# Side-chain swaps in a minibinder for serine acetyltransferase

A tryptophan in a loop, with an arginine next door and a lysine close behind, was the most distinctive residue of this site on bacterial serine acetyltransferase, an enzyme of cysteine biosynthesis. The binder was a helical miniprotein of 83 residues. All structures and binding effects here were predicted rather than measured, and they may be mistaken.

Target sequence: MGFLALIKEDFITHERDLFSQGFWALVVQRFGNWRMGIANRWLRMPFSLLYKVLEKLVEWLCGISLKYTVVVGRRVRIWHHGGMVLGALVIGDDVHIRQNTTFGVKHRGDPRWLKPVIGSRCDIGAGAVIVGGIEVGDDSFIGANAVLAQSVPANSVVLAVKPQITVKSQ

Starting binder: QSLKEWFDFDFLYDNPDGYDATEEDNNEILVRLARVIKRNAKKNGISEKELRKAVDKLKRMNIRAIGLDKKEADELTEEVLAE

Here is the predicted structure of the unmutated complex.
């Protein structure tokens, strides 16, 4: 699927909203990936400089870090924006991702291939943390503020720990 | 000191994880990505020819992006495809 076709699909996935920060994060990510297909490094260099500027602008303006090396599937929907570090190895097709989410290695200094593989049609709740070289099976739901550091099979539901509730004495 | 070191800007070396990559790290990234592509192709009934085309594209992109050795990349991806 070509770069422009992917952008058109992302636009539709973000409800044809030109002001969606998630849409623009994807545009910049796919542009970054596309320019690496240029074999001549001197021809590629202006595009690489542009990509670096645009990537930083997305981080500053949208609060989304989504690097060109992430394999991002089709029809990925980024709901809202901000506080997002999407350092997965793979994000599958039809994945929905909400704000304040972190994908990445489990520990600083871990091999960078130990990043999550997010299966297709997964729903990632706001504030979720998915770390390590784990796989999230297709069709899984990761609840808000859930912390996942182990693989789960397809059709899993992962929920955050229940809150501890205590009424203050008077 | 080489001229490369004098003109070594982070943006020219494309270290997207902000982390010094080793040759071993880059090889494992390729292997893991190839396995994911193969598994998804098997699930979706994608032909062996189309699978090899996708893996070849992945390999070329990563050779350029992170400087993988072509011969080693070929060996690693063929090993994954034979699994």
């Amino acid at each position: 699927m070509g770069f422009l076709a992917l952008i058109k699909e992302d636009f539709i996935t973000h409800e044809r909203d030109l002001f969606s920060q998630g849409f623009w994060a994807l545009v910049v990510q796919r542009f970054g990936n596309w320019r690496m297909g240029i074999a001549n490094r001197w021809l590629r260099m202006p595009f690489s400089l542009l990509y670096k500027v645009l990537e930083k602008l997305v981080e500053w303006l949208c609060g989304i870090s989504l690097k060109y090396t992430v394999v991002v599937g089709r029809r990925v929907r980024i709901w809202h924006h901000g506080g997002m570090v999407l350092g997965a190895l793979v994000i599958g097709d039809d994945v929905h991702i909400r704000q304040n989410t972190t994908f990445g290695v489990k520990h600083r200094g871990d091999p960078r291939w130990l990043k999550p593989v997010i299966g297709s049609r997964c729903d990632i709740g706001a504030g979720a943390v998915i770390v390590g070289g784990i796989e999230v099976g297709d069709d899984s739901f990761i609840g808000a503020n859930a912390v996942l550091a182990q693989s789960v099979p397809a059709n899993s539901v992962v929920l955050a720990v229940k809150p501890q509730i205590t009424v203050k004495s008077q | 000191q080489s001229l490369k070191e004098w003109f070594d800007f982070d943006f020219l070396y494309d270290n997207p994880d902000g982390y010094d990559a080793t040759e071993e790290d880059n090889n494992e990234i390729l292997v893991r990505l190839a396995r994911v592509i193969k598994r998804n192709a098997k699930k979706n009934g994608i032909s062996e020819k189309e699978l090899r085309k996708a893996v070849d594209k992945l390999k070329r992109m990563n050779i350029r992006a992170i400087g993988l050795d072509k011969k080693e990349a070929d060996e690693l991806t063929e090993e994954v495809l034979a699994e």

Each mutant was built on the best design so far, called the incumbent, and compared with it.

Mutant 1. Predicted binding after E28K and I66Y was far better than that of the starting design. The start could not be placed reliably on the target, so there were no old contacts to compare. Now K28, in binder helix 3, rested against target W113, while Y66, in helix 4, lay against target R112. Removing an acid near this basic loop may have helped, as may giving the arginine a flat ring to lean on, but neither swap was tested alone. Both were carried forward.

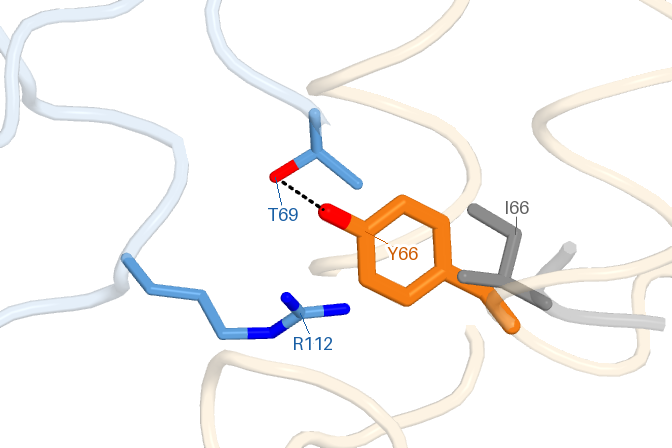
The I66Y swap beside target T69 and R112, with the old side chain in gray, the new one in orange and target residues in blue. Only one of the repeated predictions is pictured each time, with dashes for its possible hydrogen bonds; the discussion ignores those that don't recur across predictions.

Mutant 2. Under D8R and R64A, computed affinity held about steady. Binder D8, in a loop, had only grazed target R41, and arginine there found no lasting partner. In helix 4, R64 had hydrogen-bonded to the backbone of target M36 and touched M36 and A39, whereas alanine just brushed M36 and R44. The old arginine also sat near the positive charge of target R44, so relief from repulsion may have offset the lost contacts. The incumbent stayed.

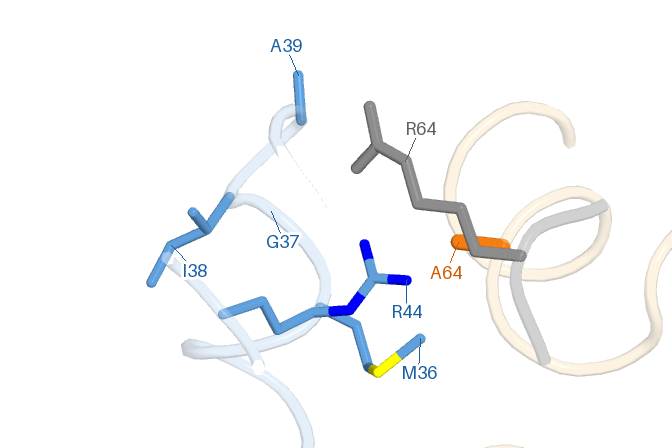
The R64A swap with target M36, G37, A39 and R44.

Mutant 3. Here was the deal with I37F: it was predicted to bind better. Isoleucine at this helix 3 position had made no consistent contact, but phenylalanine reached target V71. The longer hydrophobic side chain probably closed a gap, although binder V36 lost touch with target V90. This mutant became the incumbent.

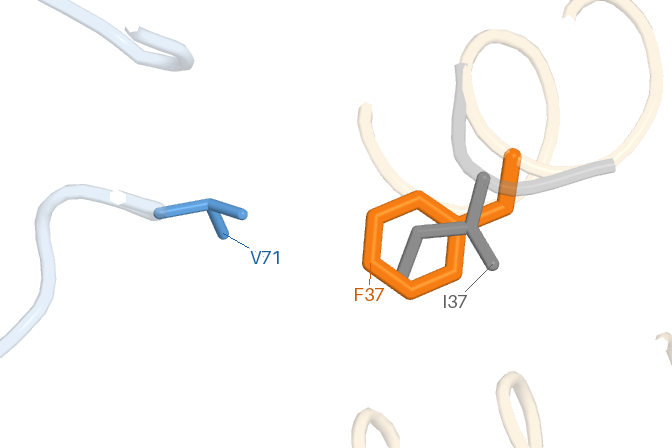
The I37F swap with target V71.

Mutant 4. Against the target, the mutant with R32I and R64H performed worse than the incumbent in the predictions. From helix 3, binder R32 had hydrogen-bonded to the backbone of target W113, K115, G133 and I134. Isoleucine, whose side chain cannot donate such bonds, merely sat against L89 and W113. Binder H64 still touched target M36 but lacked the arginine's bonds to the M36 and G37 backbone. Since losing R64 had been tolerated in mutant 2, R32I was the likelier culprit, though it was not isolated. Neither swap was kept.

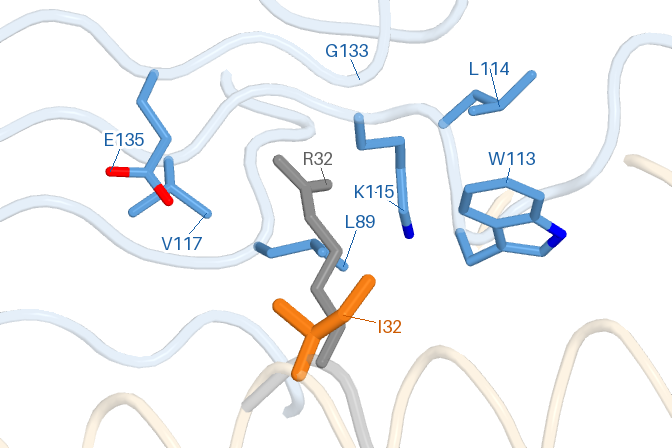
The R32I swap with target L89, W113, K115, G133 and E135.

Mutant 5. D25Y, in helix 3 of the binder, disfavored predicted binding. Aspartate had nestled against target P111 and W113, and tyrosine kept those neighbors while adding R112. The contacts alone did not explain the decline, though a small acid may suit this positively charged loop better than a bulky ring does. D25 stayed.

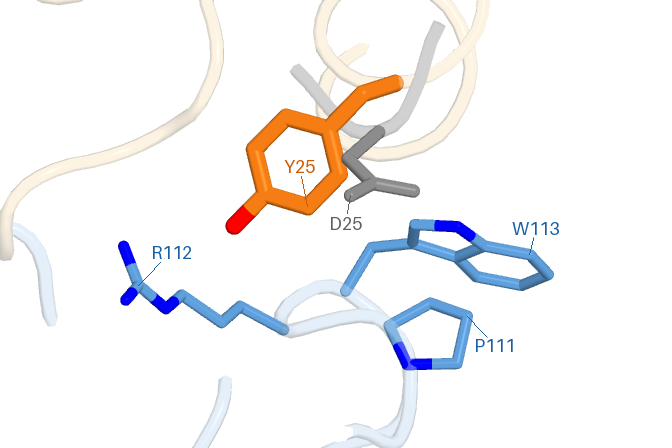
The D25Y swap with target P111, R112 and W113.

Mutant 6. Modelled binding after F9Y and R32Y was far worse than the incumbent's. In binder helix 2, F9 had only skimmed target R41, and Y9 had no regular contact. Binder Y32 met target L89 and V117 and hydrogen-bonded to E135, but the arginine's network of backbone bonds was gone. The binder also shifted, and its M61 left target M36. Suspicion again fell on position 32, since a hydroxyl is a poor stand-in for arginine's fan of donors, but F9Y could have contributed. Both swaps were dropped.

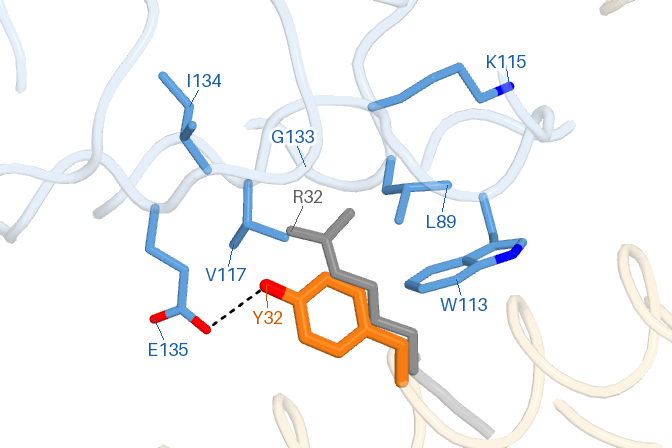
The R32Y swap with target L89, W113, V117, G133 and E135.

Mutant 7. Under Y13F, expected affinity hardly moved. The helix 2 tyrosine had leaned on target R41. Phenylalanine instead lay against target L49 and K52, with backbone hydrogen bonds to R35 and K52, and binder D10 gained a salt bridge to target R44. The hydroxyl seemed dispensable, but the new contacts brought no clear advantage, and the incumbent stood.

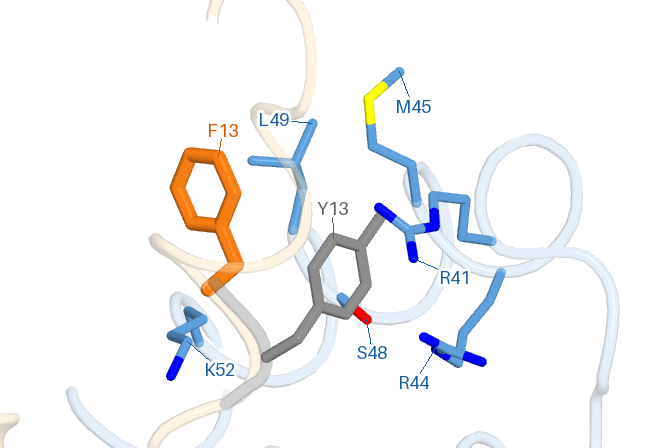
The Y13F swap with target R41, R44, L49 and K52.

Mutant 8. The story with K28Q and I29G was that the mutant bound better in the model. Both helix 3 positions had pressed against target W113, with I29 also reaching R112. Afterward Q28 had no persistent contact and G29 only grazed W113, while binder P16 and L33 parted from target T69 and V71, respectively. These losses did not account for the gain. Trimming may have eased crowding, or removing lysine may have reduced repulsion from the basic loop. The pair entered the incumbent together.

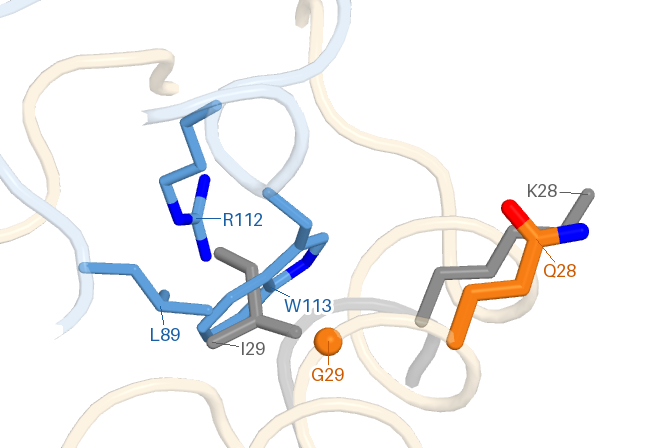
The I29G and K28Q swaps with target L89, R112 and W113.

Mutant 9. The D14G mutant was predicted to perform on par with the incumbent. This loop aspartate had rested on target Y68 and shared a backbone hydrogen bond with it, and glycine kept neither interaction. That attachment apparently added little in this design. The swap was not adopted.

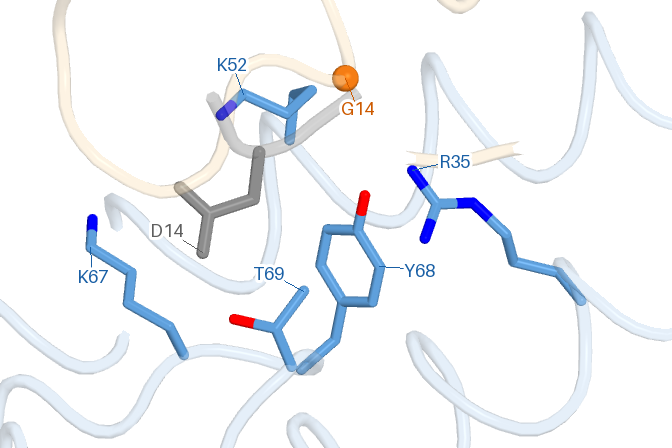
The D14G swap with target R35, K52, K67, Y68 and T69.

Mutant 10. Y66E, in helix 4, worked against computed binding. Tyrosine had spread across target T69, R112 and W113, whereas glutamate held only R112, though now with a salt bridge. The binder moved on the target, and its M61 lost target Y68. A matching charge seemed unable to replace the broad surface of the ring, perhaps because water competes well for exposed charges. Y66 remained.

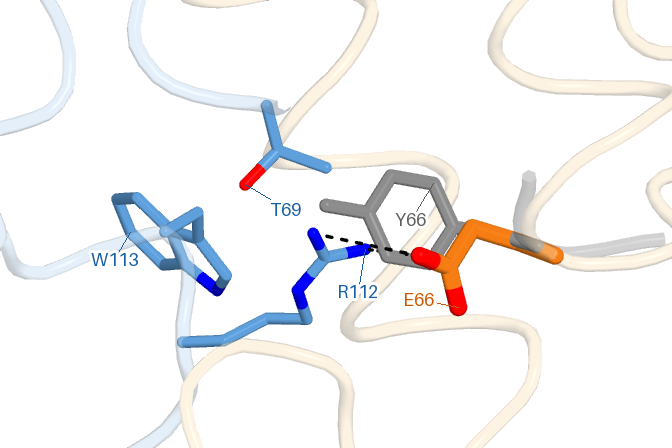
The Y66E swap with target T69, R112 and W113.

Mutant 11. Predicted binding after M61H was level with the incumbent's. The helix 4 methionine had touched target N33, M36 and Y68, and histidine retained N33 and M36. A small polar ring apparently covered enough of this patch to break even, so the incumbent was unchanged.

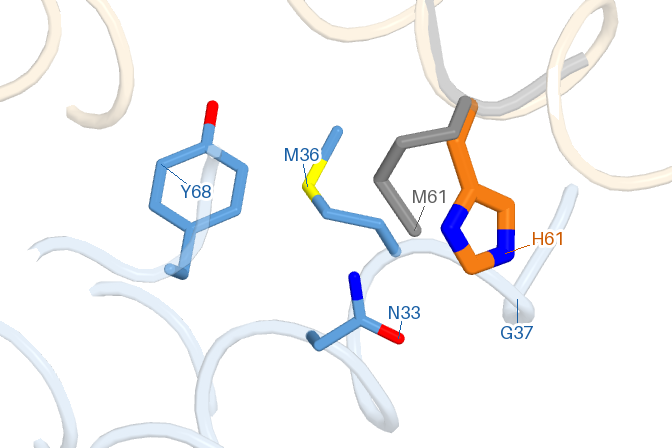
The M61H swap with target N33, M36, G37 and Y68.

Mutant 12. Under M61W, modelled affinity went up. Tryptophan kept the methionine's contact with target M36 and traded N33 and Y68 for T69. Elsewhere, binder P16 and L33 regained target T69 and V71, and binder D25 formed a hydrogen bond to target W113. In exchange, hydrogen bonds from binder N26 to target R112 and from binder R32 to the target G133 backbone were lost. Given that histidine had been neutral, the larger, more hydrophobic ring may have seated the binder more snugly. W61 was carried forward.

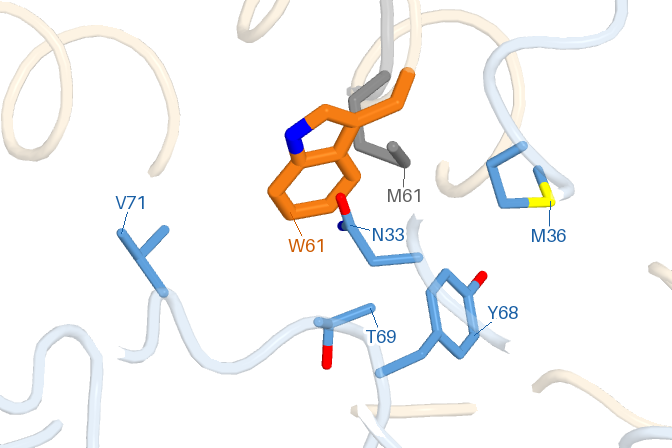
The M61W swap with target N33, M36, Y68, T69 and V71.

Mutant 13. As for D10H, it was expected to bind about the same. In helix 2, aspartate had formed salt bridges with target R35 and R44, hydrogen-bonded to S48 and touched M36. Histidine merely brushed target K52, and binder F9 lost target M45. New contacts may have compensated, as binder D14, P16 and D25 added interactions with target Y68, K67 and W113, respectively. The incumbent kept D10.

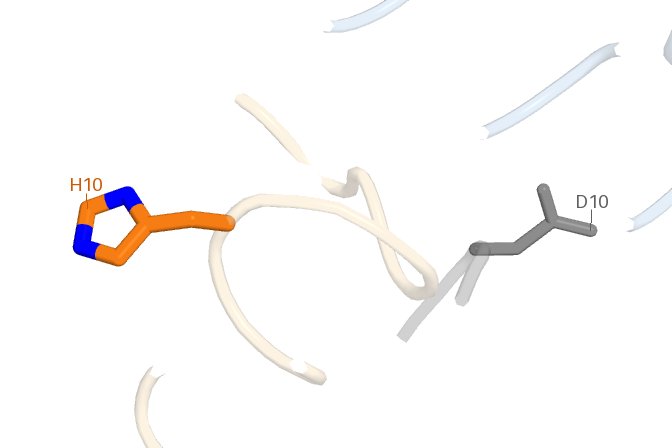
The D10H swap, with the old binder laid onto the new pose and no target residue near enough to draw.

Mutant 14. The mutant with F9V and Y13G performed much like the incumbent in the calculations. These helix 2 rings had lain against target M45 and K52, respectively. Valine found no stable partner, while glycine made a backbone hydrogen bond to target Y68. Binder L12 and P16 picked up target L49 and Y68, as binder D10 lost its bond to target S48 and binder D14 stopped resting on Y68. This stretch seemed able to exchange one set of contacts for another. Neither swap was retained.

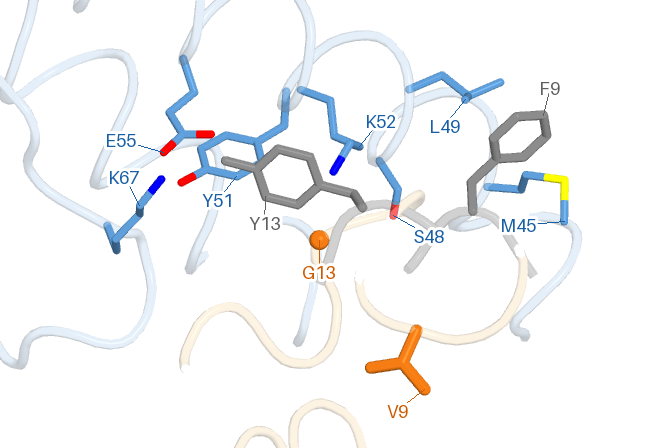
The Y13G and F9V swaps with target M45, S48, L49 and K52.

Mutant 15. Together, D25F and F37V in helix 3 strongly disfavored predicted binding. Binder F25 touched target W113 but gave up the aspartate's hydrogen bond to it and its contact with P111. Binder V37 fell short of target V71, much as isoleucine had. The binder changed position, breaking links from its D10 to target R44 and S48 and from its D14 to target R35. Mutants 3 and 5 suggested that both swaps could hurt, but their shares were unknown. Both were discarded.

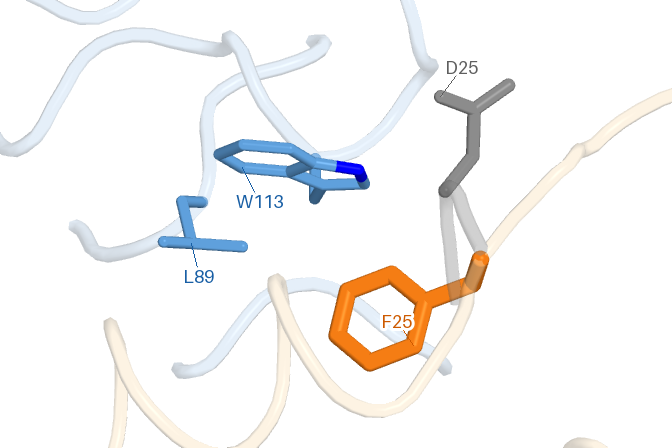
The D25F swap with target L89 and W113, the old binder laid onto the new pose.

The best design overall was mutant 12, predicted to bind far better than the start, from which it differed by E28Q, I29G, I37F, M61W and I66Y.

Final binder: QSLKEWFDFDFLYDNPDGYDATEEDNNQGLVRLARVFKRNAKKNGISEKELRKAVDKLKRWNIRAYGLDKKEADELTEEVLAE

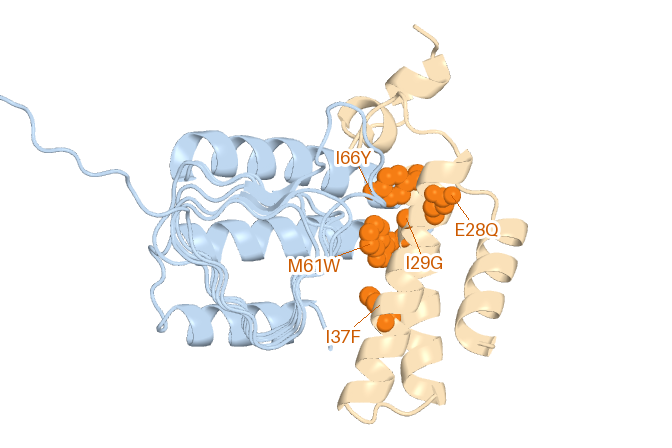
The whole final complex, with the target in pale blue, the binder in pale orange and side chains that differ from the start as orange spheres.

What did this target want from a binder? The predictions favored an interface carried by helices 3 and 4. They preferred arginine at binder position 32, which in the final model bonded to the backbone of target W113, K115 and I134 and paired with E135. They also favored aromatic side chains on the binder: F37 against target V71, W61 against target M36 and T69, and Y66 against target T69 and R112. Beside target W113 they leaned toward less bulk, with aspartate at binder position 25 and the combination of neutral Q28 and tiny G29.

Binder positions 8, 9, 10, 13, 14 and 64 each accepted a swap, alone or in a pair, with little predicted effect, even where salt bridges vanished. The changes the predictions argued against were an aromatic ring at 25, a shorter branched side chain at 37, glutamate in place of the ring at 66 and, on the evidence of paired swaps, giving up the arginine at 32.